Side-chain substitutions in a minibinder against a DZANK-type domain-containing protein

The target was a DZANK-type domain-containing protein from Pyramidobacter, represented by a sequence that may be one domain of it: MRKKIVTCLLLLALAASAAQARSYIAQLCSNCAFGDRRRYCVKCGAYTFDKGVPARLCENCGFGDRWRYCVKCGAYTFGRGAPAVLCENCGFGDRKKHCLKCGRYLFD

The site combined a leucine- and alanine-rich helix near the target's N-terminus with a neighbouring surface, largely loops, bearing basic, aromatic and proline residues. The starting design was a 74-residue minibinder that met this site with two helices: SIEEFFRLRRQVQEAAMDLSDATYFAEYEAREAGRPPGGYSSAAMREVIEKAARVAELEAQMFRVLLELEDEPN

The predicted pose of the binder on its target:
Amino acid sequence: MRKKIVTCLLLLALAASAAQARSYIAQLCSNCAFGDRRRYCVKCGAYTFDKGVPARLCENCGFGDRWRYCVKCGAYTFGRGAPAVLCENCGFGDRKKHCLKCGRYLFD
Amino acid sequence: SIEEFFRLRRQVQEAAMDLSDATYFAEYEAREAGRPPGGYSSAAMREVIEKAARVAELEAQMFRVLLELEDEPN
């Protein structure tokens, strides 16, 4: 039993740094990110003063090509869009760890 | 303890996300400035390295705890 527990914990430990790979940074197209627009919180519209954190999509909401579409207008970003950001309040603590679209917790 | 292991594991996950975020911002900034891939500004490079170092520090602590669990009697 102890060997099985430590083996399981070892597998969890080896995968811990890859957990972020199961989510996608939400993106804005060039128009929605033009100038200062990229600096407004995508949830509440507050100006972030470059203190914003990226919003993320879970593996379902970003599956396939879905993560490559602008979260504001739906235009295709080619995977190279500006990061959609959350203000300090909307990204506070655990709030940034939930999918922007469906609210699913991003860590296992 | 097992509790300490899971606490550190969560911290590794969070630090890795912070590193991923910093890397994405650095690449976006470089691209907007007309630089080649990986052409980060000095400030962005520093932040990415700091985040990577934090991941490494937490991973070392997490694996140390795992060794303690393996070495526990009974």

All structures and binding outcomes described here were computational predictions, and none was measured experimentally. Each candidate was made from, and compared with, the best design at that point, termed the parent.

1. The first candidate changed R to E at position 31, in the binder's first helix. Judged against the parent, its predicted hold on the target was looser. R31 had rested against target R80 and hydrogen bonded to its backbone, whereas E31 only grazed that residue. Glutamate complements arginine in charge but cannot donate a hydrogen bond to a backbone carbonyl, which may explain the loss.

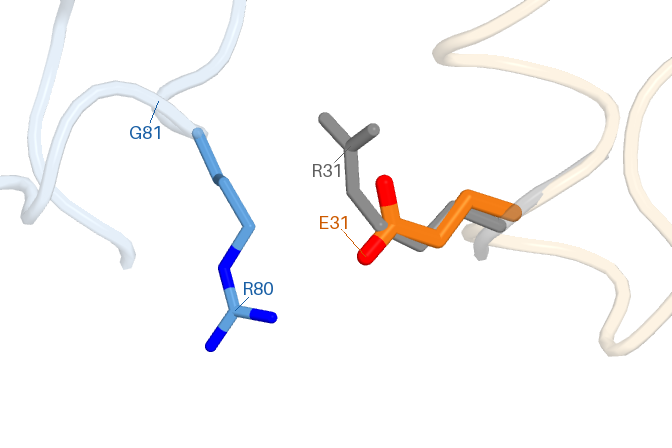
R to E at position 31, with the old side chain in gray, the new one in orange, and target R80 and G81 in blue. Throughout, dashed lines are the polar contacts of just the one model drawn; only those that persist from model to model count as bonds in the text.

2. The candidate with V to T at position 12, in the first helix, was predicted to bind about as strongly as the parent. Threonine resembles valine in size and branching, and it lay against the same target residues, A16 and S17. Elsewhere, binder E72 gained a salt bridge to target R2, while binder R9 lost a hydrogen bond to the target backbone. The substitution was not kept.

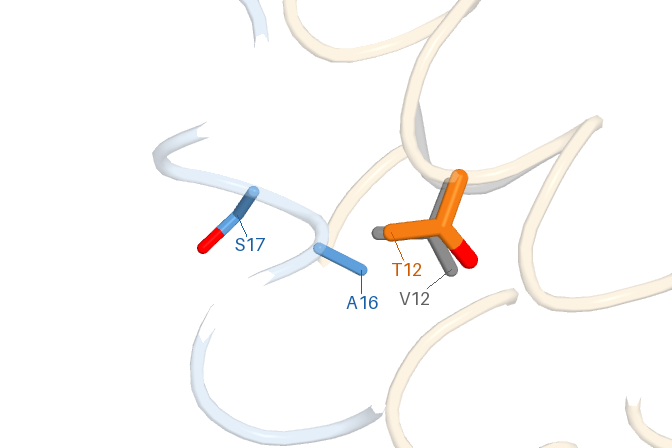
V to T at position 12, beside target A16 and S17.

3. With R to D at position 31, the binder underperformed the parent in the prediction. D31 formed a salt bridge with target R80 but gave up the arginine's backbone hydrogen bond and packing. As both acidic replacements fared worse, those original contacts appeared to be worth more than an opposite charge.

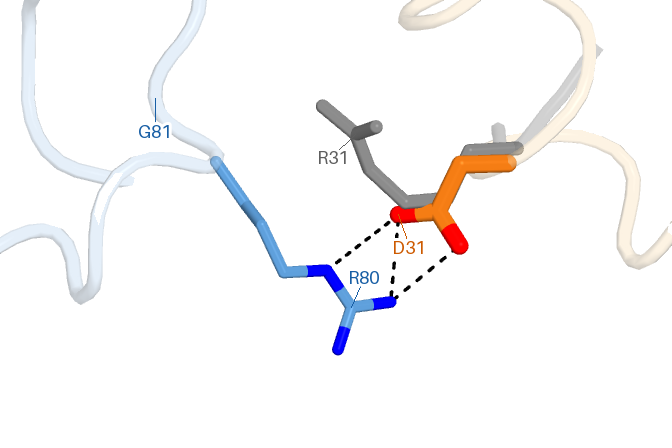
R to D at position 31, beside target R80 and G81.

4. Changing Y to L at position 28, in the first helix, left the modelled hold on the target far looser than the parent's. The tyrosine had covered target G81, A82 and P83. The leucine candidate could not be placed reliably, so its contacts were unknown. A broad ring plausibly suited this stretch of small residues and proline better than a branched aliphatic group.

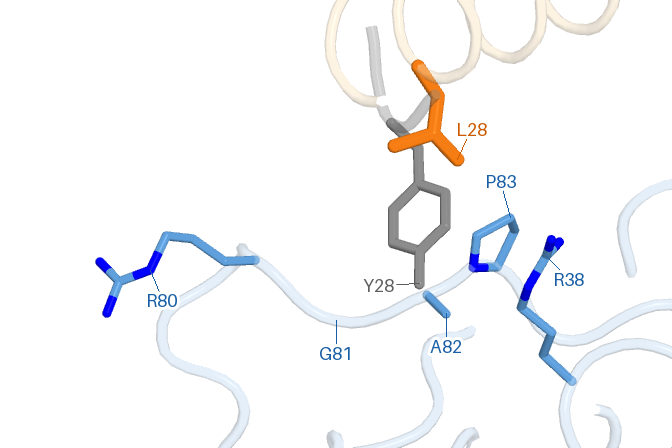
Y to L at position 28, with target R38 and R80 to P83.

5. This candidate combined S to D at position 20, in the first helix, with L to I at position 66, in the second. It was predicted to bind more strongly and became the parent. S20 had hydrogen bonded to target Q20 and R56, while D20 stayed against Q20 and formed a salt bridge with R56. I66 retained target L9 but released L10, which binder F63 picked up. The new charge pair was a plausible source of the gain, although neither substitution was tested alone.

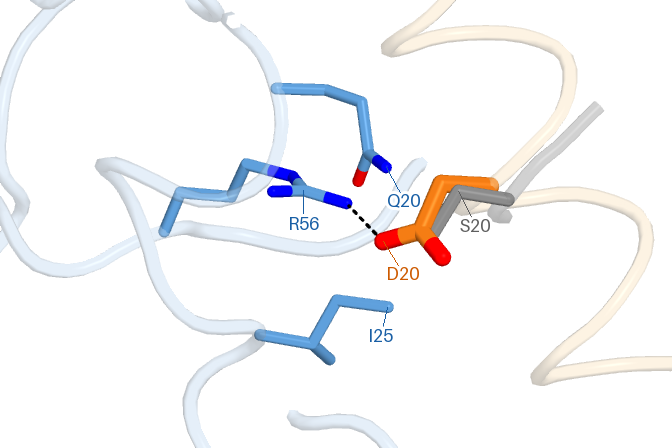
S to D at position 20, among target Q20, I25 and R56.

6. With V to S at position 12, the binder matched the parent in computed binding, and valine was retained. The smaller serine made no persistent contact where valine had touched target A16 and S17. The binder also shifted, its F5 and F6 moving from target L9 to L10. This repacking may have offset the lost contact.

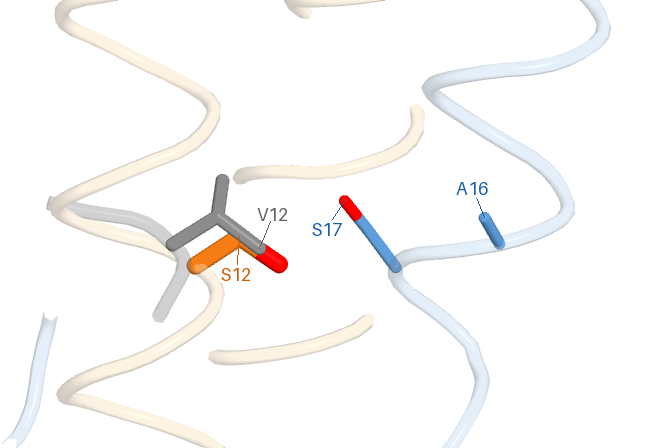
V to S at position 12, near target A16 and S17.

7. Substitution of E to L at position 70, in the second helix, gave a firmer predicted hold and was carried forward. The glutamate's backbone had hydrogen bonded to target R2. The leucine's backbone bonded to target K4 instead, and its side chain settled against C8, suggesting that a nonpolar group suited this part of the target helix. Binder R9 and Q13 also gained a salt bridge and a hydrogen bond, respectively, to target D108, so the benefit may not have been purely local.

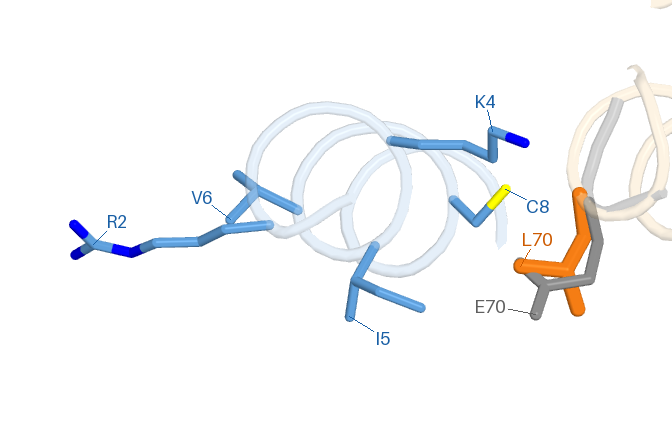
E to L at position 70, with target R2, K4, I5, V6 and C8.

8. The candidate pairing E to D at position 14 with Y to W at position 28, both in the first helix, was expected to bind about as strongly as the parent. D14 preserved the salt bridge to target K97 but lost the glutamate's packing against K97 and F107. W28 stayed on target A82 and P83 and exchanged G81 for R38. Both links to target D108 disappeared. A different aromatic ring thus seemed tolerable at position 28, though opposing effects could have cancelled. Neither substitution was kept.

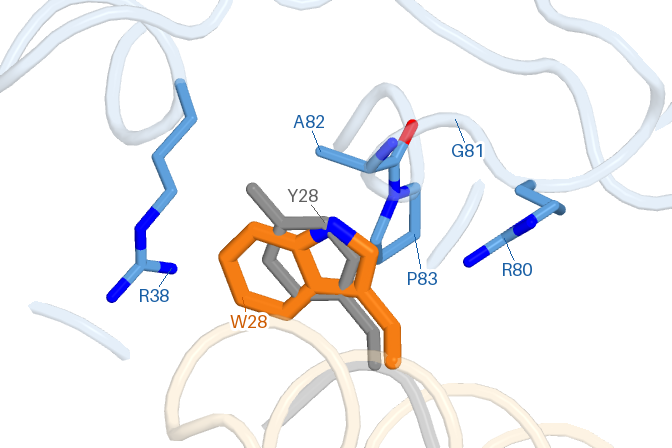
Y to W at position 28, with target R38 and R80 to P83.

9. With E to D at position 14 and E to Q at position 59, the binder was predicted to underperform the parent. D14 again kept only its salt bridge to target K97, while binder R10 left target F107 and lay close to the like-charged K97. In the second helix, residue 59 traded a marginal contact with target A19 for one with S17. Poorer packing around F107 may have contributed, but it had also occurred in candidate 8 without a net penalty.

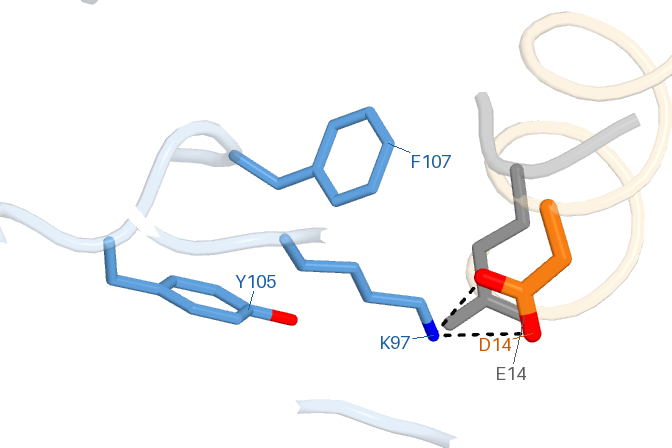
E to D at position 14, near target K97, Y105 and F107.

10. The next candidate carried R to I at position 31 and L to Y at position 70. Relative to the parent, its computed hold was far looser. I31 had no lasting target contact, forfeiting the hydrogen bond to the backbone of target R80. Y70 lay against target V6 rather than C8, and its backbone bond moved from target K4 to R2. The first loss echoed candidates 1 and 3, but the cost could not be divided between the substitutions.

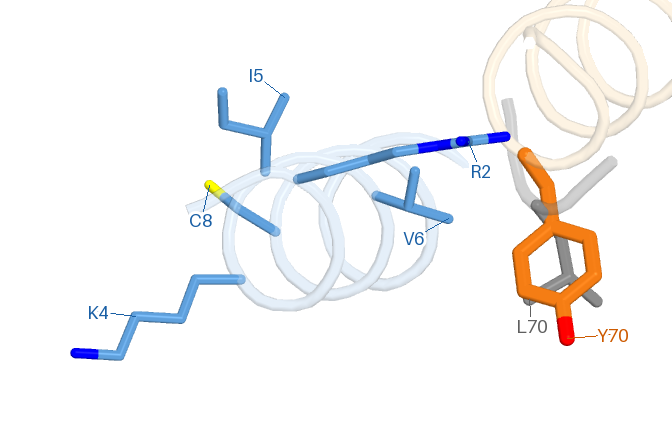
L to Y at position 70, with target R2, K4, I5, V6 and C8.

11. The candidate with E to R at position 14 was predicted to bind less strongly. Arginine still reached target K97 and F107, but it replaced the salt bridge to K97 with a pairing of positive charges. Binder R10 also lost its hydrogen bond to target Y105 and its contact with F107, and binder R9 parted from target D108. Repulsion probably unsettled this group of interactions.

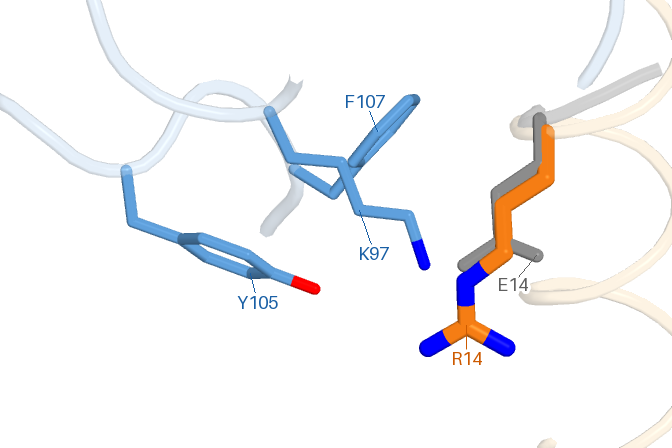
E to R at position 14, near target K97, Y105 and F107.

12. With E to Q at position 59 alone, the binder fell short of the parent in modelled binding. E59 had only brushed target A19, whereas Q59 sat against target S17 and hydrogen bonded to both its side chain and its backbone. These added contacts did not explain the decline. The result did suggest that this substitution could have accounted for the loss in candidate 9.

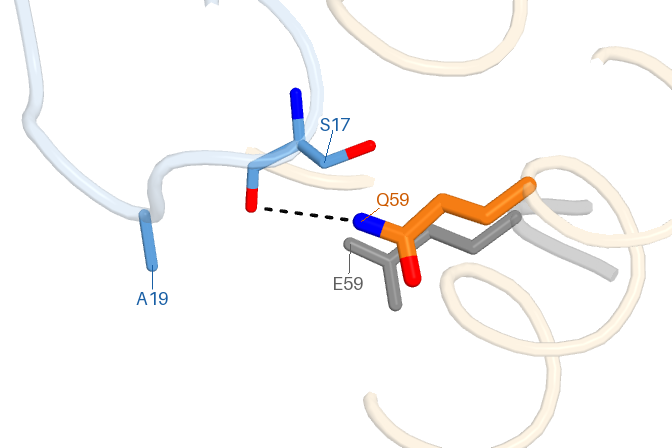
E to Q at position 59, beside target S17 and A19.

13. Changing Y to H at position 24, in the first helix, loosened the predicted hold relative to the parent. The tyrosine had contacted target I25 and P83 while hydrogen bonding to Q27 and the backbone of G81. Histidine retained only I25. Its smaller ring probably could not span the distance to the polar partners that the tyrosine hydroxyl had reached.

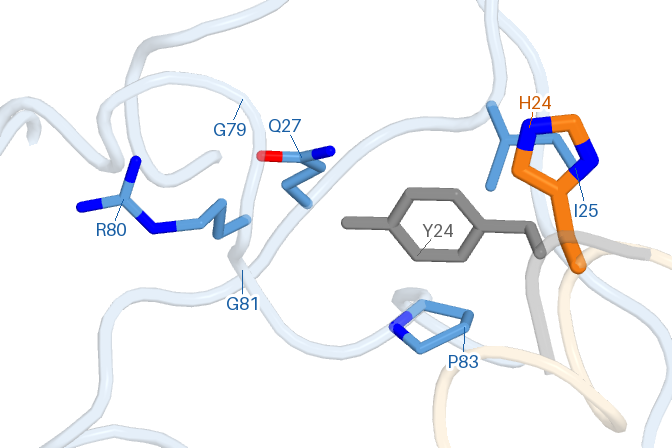
Y to H at position 24, among target I25, Q27, G81 and P83.

14. The candidate with M to K at position 17 and F to Y at position 25, both in the first helix, was expected to bind far less strongly. In the parent, M17 had lain against target R56, L106 and F107, and F25 against target P54, P83 and V85. No dependable arrangement of the new complex emerged. A positive charge near R56 or a hydroxyl in the nonpolar patch could each have been unfavorable, but their effects were not separated.

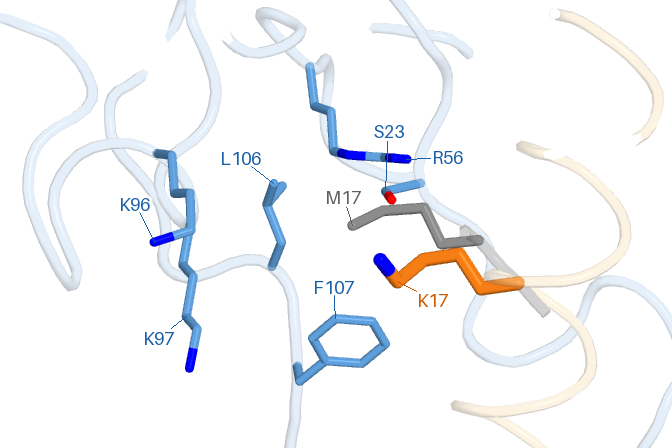
M to K at position 17, with target R56, K96, K97, L106 and F107.

15. With Y to I at position 24 and F to D at position 25, the binder underperformed the parent by a wide predicted margin. Its placement was too uncertain for contacts to be assigned. Both rings that had met target P83 were gone, along with the tyrosine's hydrogen-bonding hydroxyl, and aspartate would be costly to bury against proline and valine. Either substitution, or both, may have been responsible.

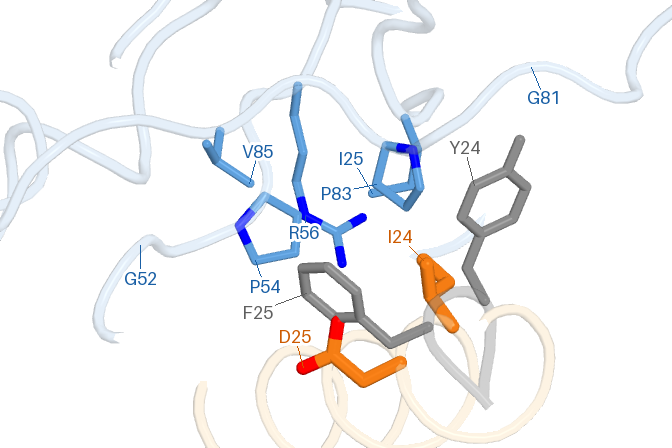
Y to I at position 24 and F to D at position 25, with target I25, P54, G81, P83 and V85.

16. Substitution of Q to Y at position 13, in the first helix, made the computed hold far looser than the parent's. The glutamine had fitted against target A18 and F107 and hydrogen bonded to D108. Tyrosine touched target A16 and F107 but lacked that bond, and binder R9 also lost its salt bridge to D108. The bulky ring may have disrupted a closely fitted polar junction, although candidate 8 had lost both links without such a decline.

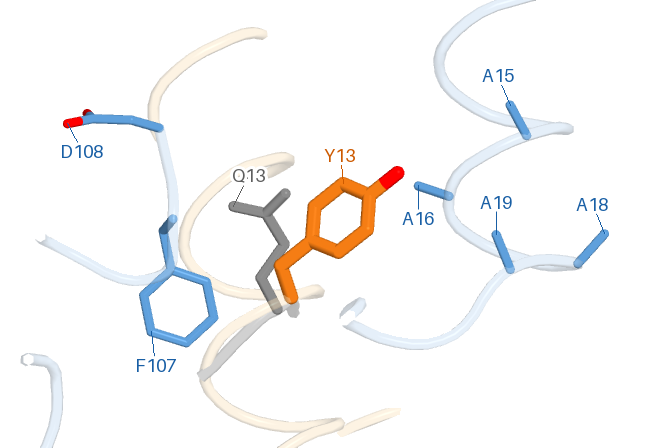
Q to Y at position 13, among target A16, A18, F107 and D108.

17. V to S at position 12 was tried again, now in the parent containing L70. This candidate was predicted to bind more strongly and became the parent. Valine had by then come to rest against target A18 and A19, which serine only skimmed. Binder A16 gained contact with target Q20, and binder D20 packed against target A21 and R56, although binder F25 lost target V85. A smaller residue may have let the helix settle closer, and the changed surroundings could explain the difference from candidate 6.

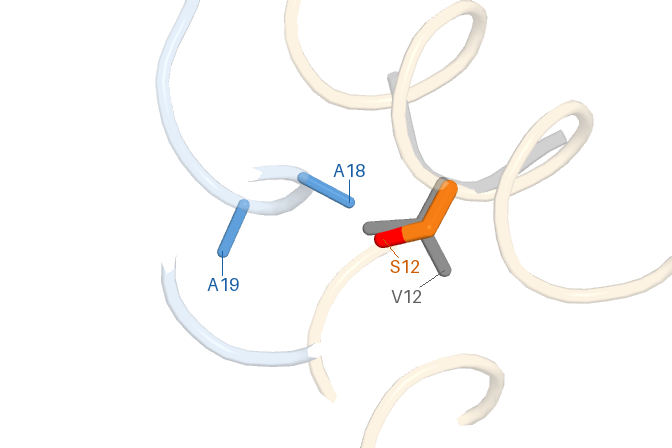
V to S at position 12, near target A18 and A19.

18. With V to P at position 55, in the second helix, the binder was predicted to underperform the parent. Valine had touched target A19, whereas proline found no stable partner. Binder R9, A16 and D20 also lost contact with target A18, Q20 and A21, respectively. Proline lacks the amide hydrogen needed for helical hydrogen bonding, so a local distortion may have spread to the first helix.

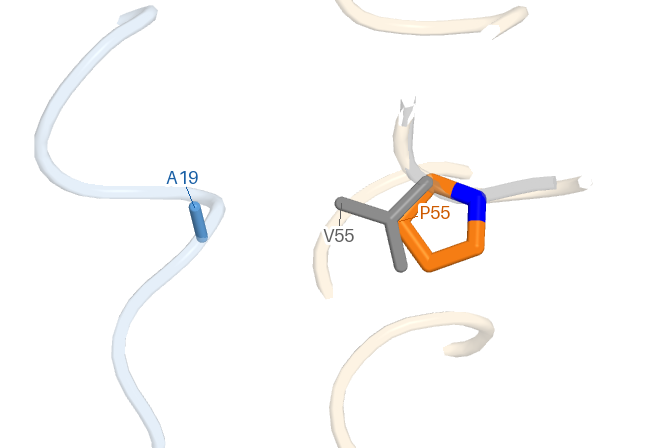
V to P at position 55, beside target A19.

The best design overall was candidate 17, whose predicted binding was far better than that of the starting design and whose interface was modelled with confidence. It carried V to S at position 12, S to D at position 20, L to I at position 66 and E to L at position 70.

Its sequence was: SIEEFFRLRRQSQEAAMDLDDATYFAEYEAREAGRPPGGYSSAAMREVIEKAARVAELEAQMFRVILELLDEPN

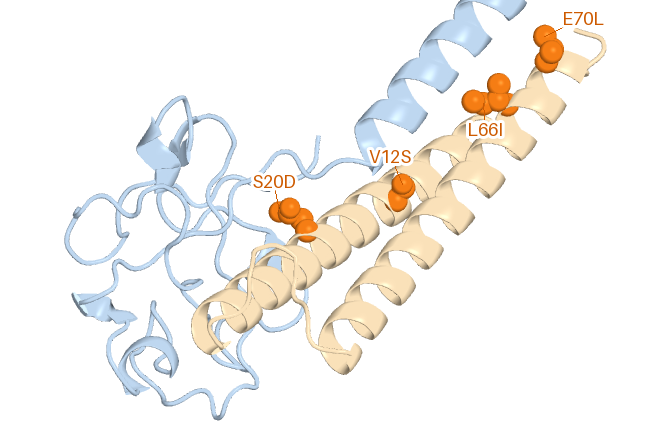
The final complex, with the target in pale blue, the binder in pale orange, and side chains that differ from the starting design as orange spheres.

Against this target, the predictions favored aromatic residues at binder positions 24, 25 and 28 around target P83, with tyrosine at 24 supplying hydrogen bonds as well. They favored arginine at 31 for the backbone of target R80, glutamine at 13 beside target F107 and D108, an acidic residue at 14 facing target K97, and aspartates at 20 and 21 facing target R56. Binder R9, R10 and M17 completed the contacts around the target's C-terminus. Support for positions 17, 20 and 25 came only from paired substitutions, and positions 9, 10 and 21 were never varied.

Along the target's N-terminal helix, the favored design presented a nonpolar face, including binder F5, F6, M62, F63, I66 and L70, with a small serine at 12 preferred only once L70 was present. The predictions argued against shrinking the rings at 24 or 28, and against an acid at 31, a positive charge at 14, a bulky ring at 13, proline at 55 and glutamine in place of glutamate at 59.